Interviewer: The target is a DUF4351 domain-containing protein from Sorangium cellulosum: MTALGRQGRQAGEREGRQEGQRSTLLKQLRLRFGELPEPVVARVRAADAAQIEGWTERVLTSPTLDDCLTER

The starting binder is a nanobody: QVQLQESGGGLVQAGGSLRLSCAASGTILSLNDIGWYRQAPGKQREWVAGIFRDGTIVYADFVKGRFTISRDNAKNTVFLQMNSLKPEDTAVYYCNRIPLSPRDEPGPWGKGTQVTVSS

Structure prediction before any mutation:
Amino acid sequence: MTALGRQGRQAGEREGRQEGQRSTLLKQLRLRFGELPEPVVARVRAADAAQIEGWTERVLTSPTLDDCLTER
Amino acid sequence: QVQLQESGGGLVQAGGSLRLSCAASGTILSLNDIGWYRQAPGKQREWVAGIFRDGTIVYADFVKGRFTISRDNAKNTVFLQMNSLKPEDTAVYYCNRIPLSPRDEPGPWGKGTQVTVSS
């Protein structure tokens, strides 16, 4: 009971953090680069945690959206 | 000059399948981000699916697993496999590069390929 409940709670917290990181990245991208094309929004929403983290590290310094999303 | 040519459209019954092709000259498609778009009569052109140069694939929400985009580098061609077609999928389908910012523009639109799905 306790281990199973802990696993469910931990999974929910991980999904919430990933969604929060994704939302924050989208906001930062829009602030820097304006309205995003639909394919780009879809790409960010489908990205894994490593991609989100890498893009988040680059969003403040990349000169263009292409540079941010193409470099890893 | 980059030229993209769409083909593979036709008339099918609902539930049927079609495979569209986007063949390129003047560029290597695997070095570009390519999208499929569609425009039904009286509607704005809308994005359907995309494949980014790193191989990442994305779909519009309305696709719901019915379409598959793919790329064949040897043929310099991008495909859209369309299954479980519905009458609301009736449109002219186009391929073009994906713009990466609001100031970025796609290349010239081709003639497209007509897809007609009868009920």

Numbering each chain sequentially, where do they meet?

Designer: On a largely helical surface. The binder's framework Trp47, CDR2 residues Phe52 and Val58, and CDR3 residue Ile98 gather around target Pro39. Binder Asp54 forms a salt bridge with target Arg43, and binder Arg53 with target Asp66. All structures and outcomes here are computed, with no affinity measurements behind them. Each candidate is compared with the parent, the best design so far.

Interviewer: Binder Phe52 rests against target Pro39 and Arg43. How does isoleucine in its place look for binding?

Designer: Poor; predicted binding deteriorates, and no reliable pose emerges. A branched side chain probably cannot replace a flat ring against proline and the arginine's stalk.

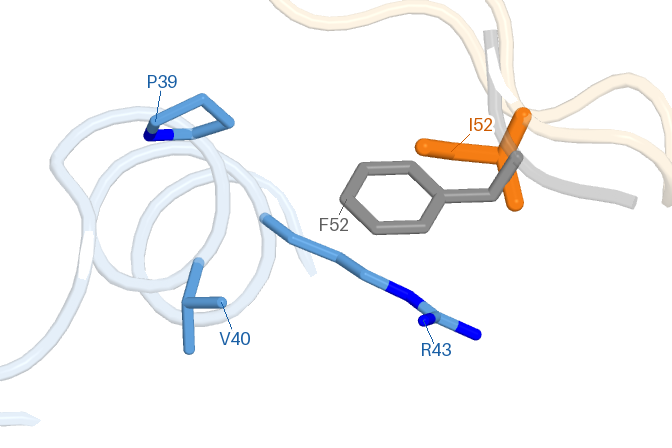
Isoleucine (new, orange) in place of Phe52 (old, gray), with target Pro39, Val40 and Arg43 in blue. These views use one predicted model apiece and draw its polar contacts as dashes; the discussion ignores those that don't recur across predictions.

Interviewer: In CDR3, Pro102 grazes target Phe33 and Glu35. Is aspartate there likely to gain or lose affinity?

Designer: Likely to gain, so this becomes the parent. Asp102 makes no lasting target contact, but neighboring Ser101 now meets target Thr64. Removing proline may let the loop settle differently.

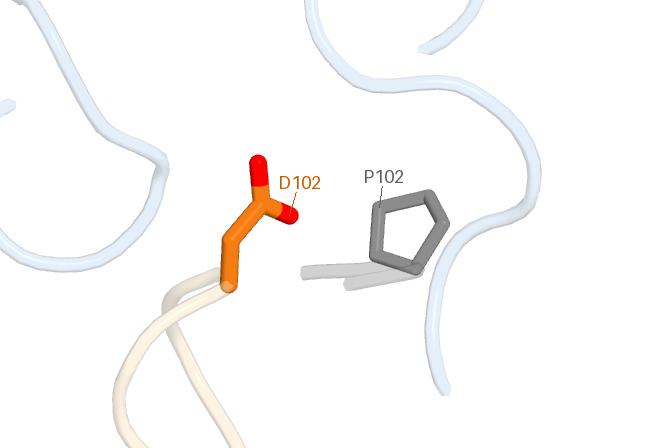
Aspartate in place of Pro102, with the old binder overlaid on the new pose and no target residue near enough to draw.

Interviewer: Binder Leu100 leans on target Asp66, and their backbones share a hydrogen bond. With tryptophan in place of Leu100, binding is about equal to the parent's: true or false?

Designer: False; it is predicted to bind worse. Tryptophan reaches target Val40, Leu65, Asp66 and Leu69, but the backbone bond goes, as does Ser101's contact with Thr64. This loop may accommodate the large ring only at a cost.

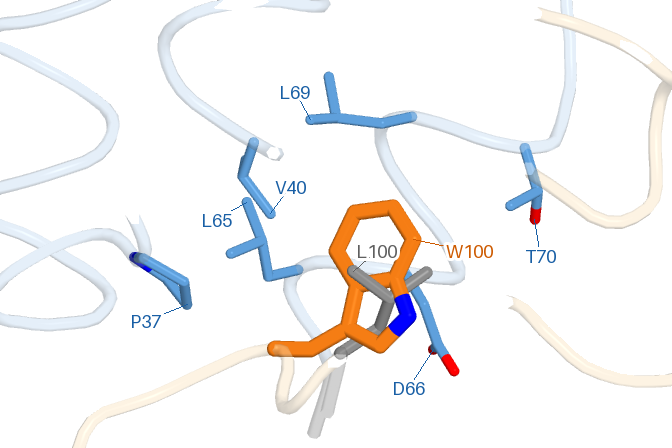
Tryptophan in place of Leu100, beside target Val40, Leu65, Asp66 and Leu69.

Interviewer: Binder Asp54 pairs with target Arg43. Does glycine in its place retain, exceed or fall short of the parent's binding?

Designer: It falls far short in the prediction, with no dependable pose. Glycine removes the salt bridge and may also loosen CDR2.

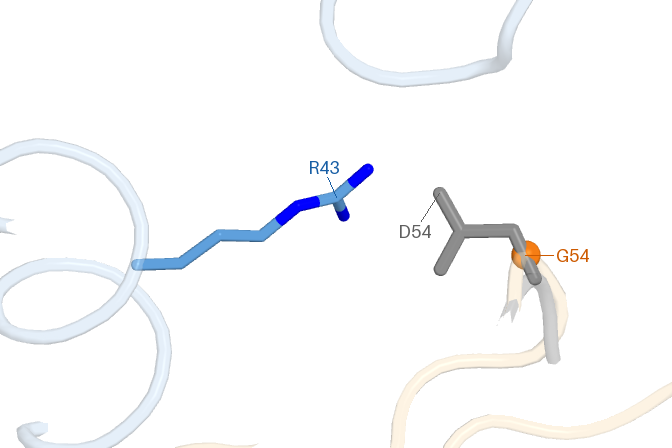
Glycine in place of Asp54, with target Arg43.

Interviewer: Binder Ile98 contacts target Pro39, while Pro99 brushes target Pro37. How does tyrosine in place of Ile98 look, together with isoleucine in place of Pro99?

Designer: Very poor; predicted binding drops sharply. The new residues keep those same partners, but Leu100 loses its backbone bond to Asp66, and Ser101 leaves Thr64. CDR3 seems disturbed, though neither substitution can be blamed individually.

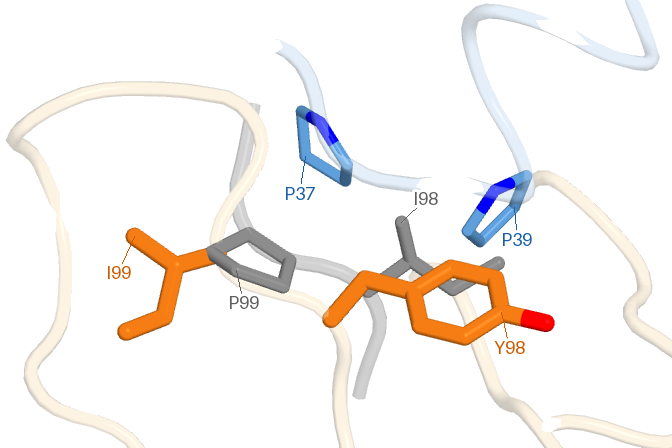
Tyrosine in place of Ile98 and isoleucine in place of Pro99, with target Pro37 and Pro39.

Interviewer: In CDR2, Thr56 only skims target Arg43. Would phenylalanine there gain or lose affinity?

Designer: It is expected to gain, and the new parent carries both Phe56 and Asp102. The ring lies against target Arg43 and Ala46, probably covering nonpolar surface that threonine is too short to reach.

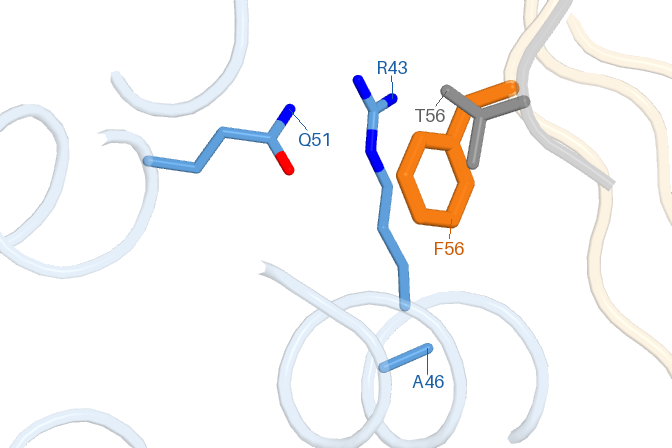
Phenylalanine in place of Thr56, near target Arg43, Ala46 and Gln51.

Interviewer: Now take serine in place of that Phe56, plus alanine in place of Pro99, which lightly touches target Pro37. Is it true that this binds about as well as the parent?

Designer: False; modelled binding is worse. Ser56 merely grazes target Arg43 and Gln51, while Ala99 still brushes Pro37. Losing the ring's packing is a plausible cause, but the alanine could contribute.

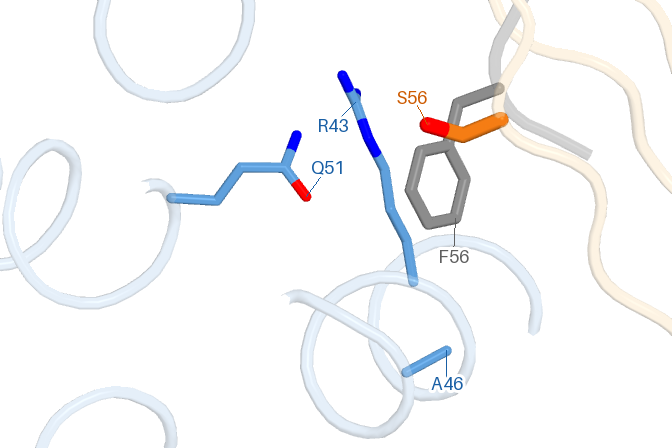
Serine in place of Phe56, near target Arg43, Ala46 and Gln51.

Interviewer: Binder Asp102 has no steady partner. With valine in its place, does the candidate match, exceed or fall short of the parent?

Designer: It is predicted to fall short. Valine does settle against target Glu35, so the contacts don't explain the loss.

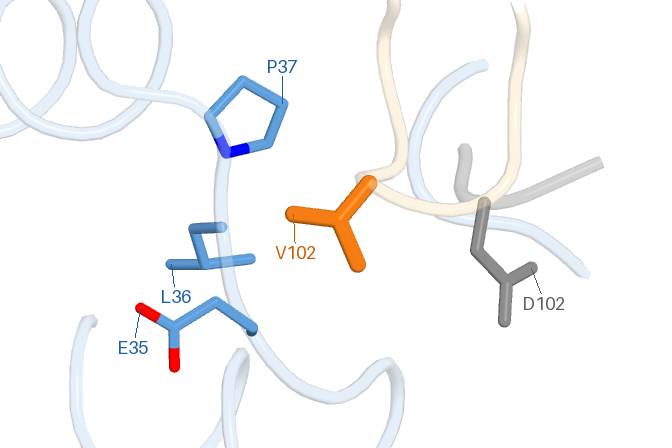
Valine in place of Asp102, with the old binder overlaid on the new pose, near target Glu35, Leu36 and Pro37.

Interviewer: How does glycine in place of Asp54, target Arg43's salt-bridge partner, look now that Phe56 is present?

Designer: Very poor again; computed binding deteriorates greatly, and the pose is uncertain. Phe56's packing on Arg43 apparently cannot make up for the missing aspartate.

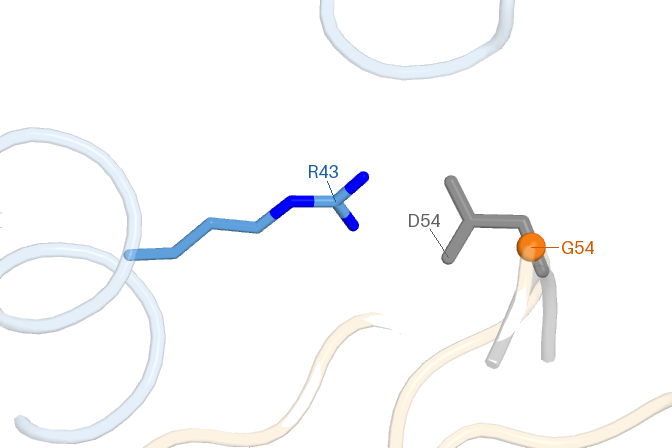
Glycine in place of Asp54, overlaid on the parent's pose, with target Arg43.

Interviewer: Binder Phe52 covers target Pro39 and Arg43, and Leu100 now sits against target Leu65 and Asp66. Is affinity likely to rise or fall with arginine in place of Phe52 and serine in place of Leu100?

Designer: Likely to fall a long way, and no convincing pose appears. Arginine would bring positive charge near Arg43, and serine would give up nonpolar packing. Either could be responsible.

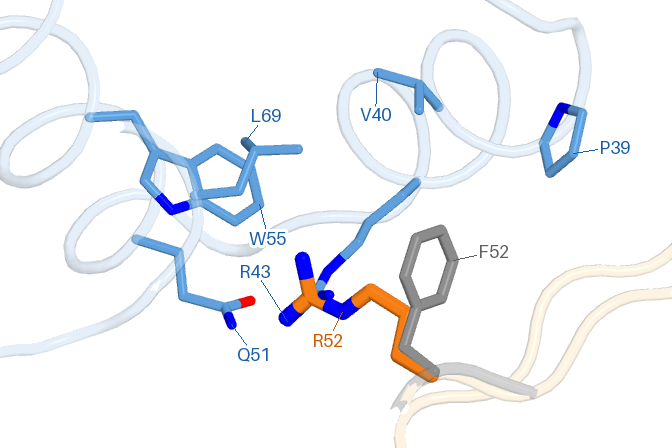
Arginine in place of Phe52, overlaid on the parent's pose, with target residues including Pro39, Arg43 and Trp55.

Interviewer: Tyrosine in place of Phe52, the ring against target Pro39 and Arg43, leaves binding about equal. True or false?

Designer: False; it is predicted to bind far worse, without a trustworthy pose. Being aromatic is apparently not enough. The added hydroxyl may lack room or a hydrogen-bond partner.

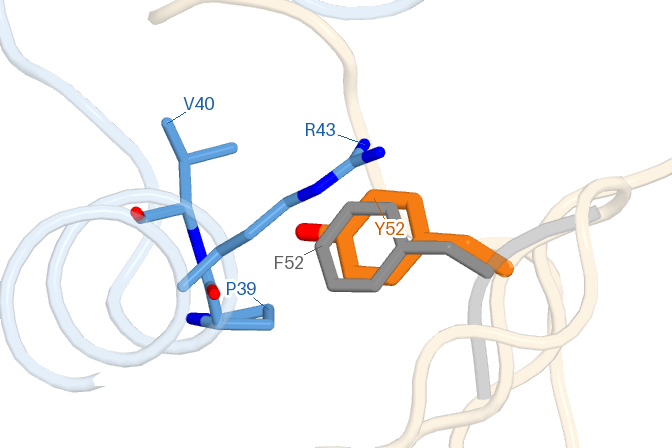
Tyrosine in place of Phe52, with target Pro39, Val40 and Arg43.

Interviewer: Binder Phe56 lies on target Arg43 and Ala46. Does leucine there retain, exceed or fall short of the parent's binding?

Designer: It falls short, by prediction. Leucine keeps Arg43 but loses Ala46. Like threonine and serine, it probably lacks the ring's reach.

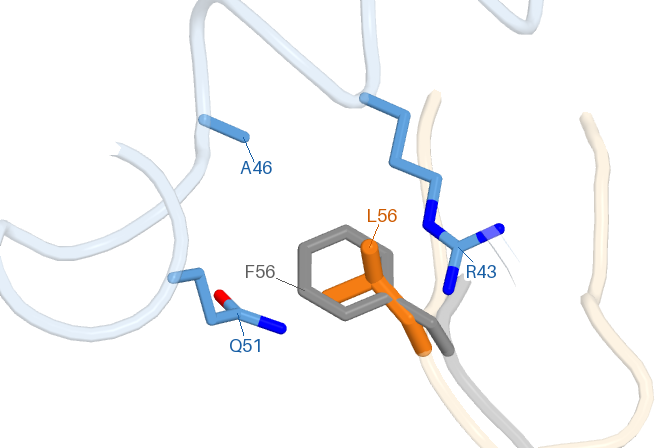
Leucine in place of Phe56, near target Arg43, Ala46 and Gln51.

Interviewer: Binder Asp54 bridges to target Arg43, and Pro99 skims target Pro37. How does leucine in place of Asp54 look, with glutamine in place of Pro99?

Designer: Very poor; predicted binding is much weaker, and the binder finds no reliable placement. Losing the charge pair would fit the glycine results, though glutamine's share is unknown.

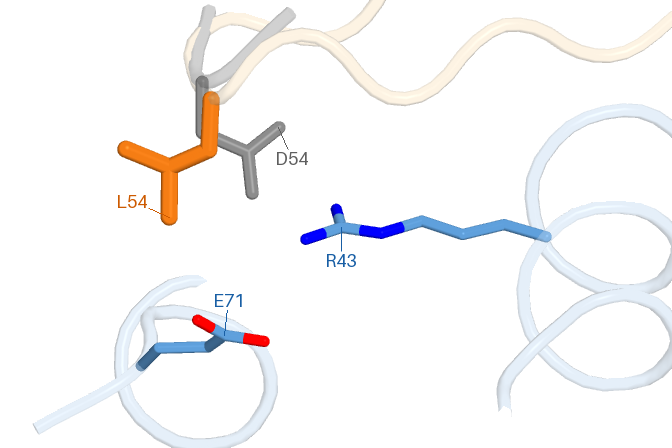
Leucine in place of Asp54, with target Arg43 and Glu71.

Interviewer: Binder Leu100 contacts target Leu65 and Asp66, while Asp102 has no stable contact. Would tryptophan in place of Leu100 with valine in place of Asp102 gain or lose affinity?

Designer: It is expected to gain, and both substitutions pass into the new parent. The pose shifts. Trp100 lies against target Val40, Leu65, Asp66 and Leu69, Val102 meets Glu35 and Pro37, and Phe56 now also reaches Ala47.

Each substitution fares worse alone, so they may support a new seating together. However, tryptophan's solo result comes from a parent without Phe56, which may also matter.

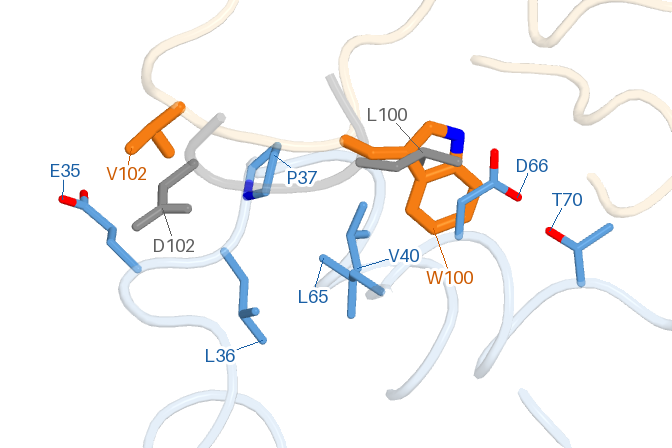
Tryptophan in place of Leu100 and valine in place of Asp102, with target residues including Glu35, Pro37, Val40, Leu65 and Asp66.

Interviewer: In this parent, Phe52 still rests on target Pro39 and Arg43. Leucine in its place binds about equally: true or false?

Designer: False; modelled binding is far worse, with no credible pose. Alongside isoleucine and tyrosine, this suggests the spot needs phenylalanine's particular shape as well as its nonpolar character.

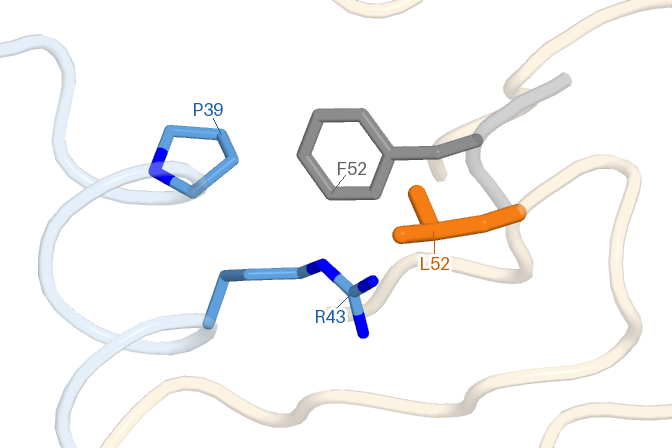
Leucine in place of Phe52, with target Pro39 and Arg43.

Interviewer: Binder Pro99 lightly touches target Pro37 and Val40. Does valine there retain, exceed or fall short of the parent's binding?

Designer: It roughly retains it in the prediction, so the parent stays. Valine grazes the same residues, suggesting that this position contributes little directly and that proline's rigidity is dispensable in this design.

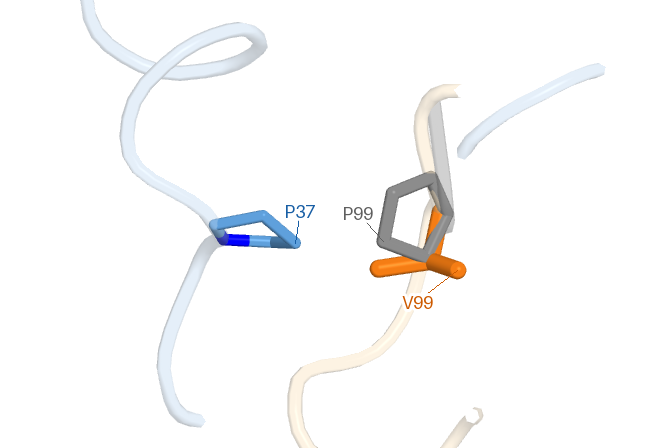
Valine in place of Pro99, with target Pro37.

Interviewer: Which design comes out best overall?

Designer: The one with phenylalanine in place of Thr56, tryptophan in place of Leu100 and valine in place of Pro102: QVQLQESGGGLVQAGGSLRLSCAASGTILSLNDIGWYRQAPGKQREWVAGIFRDGFIVYADFVKGRFTISRDNAKNTVFLQMNSLKPEDTAVYYCNRIPWSVRDEPGPWGKGTQVTVSS

It is predicted to bind far better than the starting nanobody, and its interface is modelled with confidence.

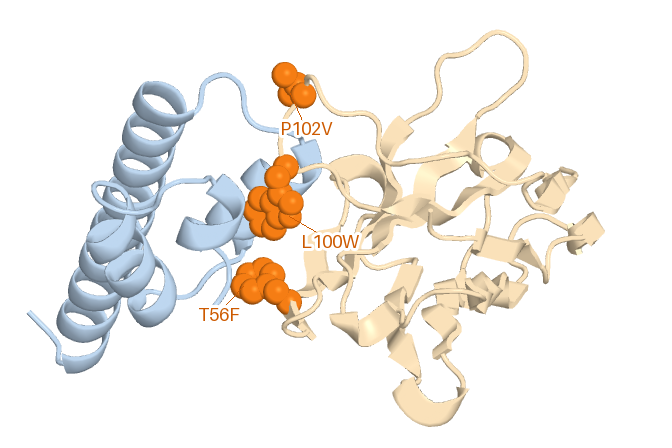
The whole final complex, with the target pale blue, the binder pale orange and side chains that differ from the start as orange spheres.

Interviewer: What does this target want from a binder?

Designer: The predictions favor close nonpolar packing around target Pro39 and a charge partner for target Arg43. That means phenylalanine at binder position 52 and aspartate at 54, since every candidate replacing either loses its reliable pose. Phenylalanine is also favored at 56, spanning target Arg43, Ala46 and Ala47.

Binder Trp47, Val58 and Ile98 complete the packing around Pro39, and Arg53 pairs with target Asp66 while touching Thr70, though none is varied alone. Binder Asp33 remains near the like-charged Asp66, and the effect of that is untested.

In CDR3, the predictions favor tryptophan at 100, against target Val40, Leu65, Asp66 and Leu69, together with valine at 102 beside Glu35 and Pro37. Position 99 accepts proline or valine. They argue against even conservative substitutions at 52, losing the acid at 54, shrinking 56, and assuming that extra contacts in CDR3 must help regardless of the surrounding residues.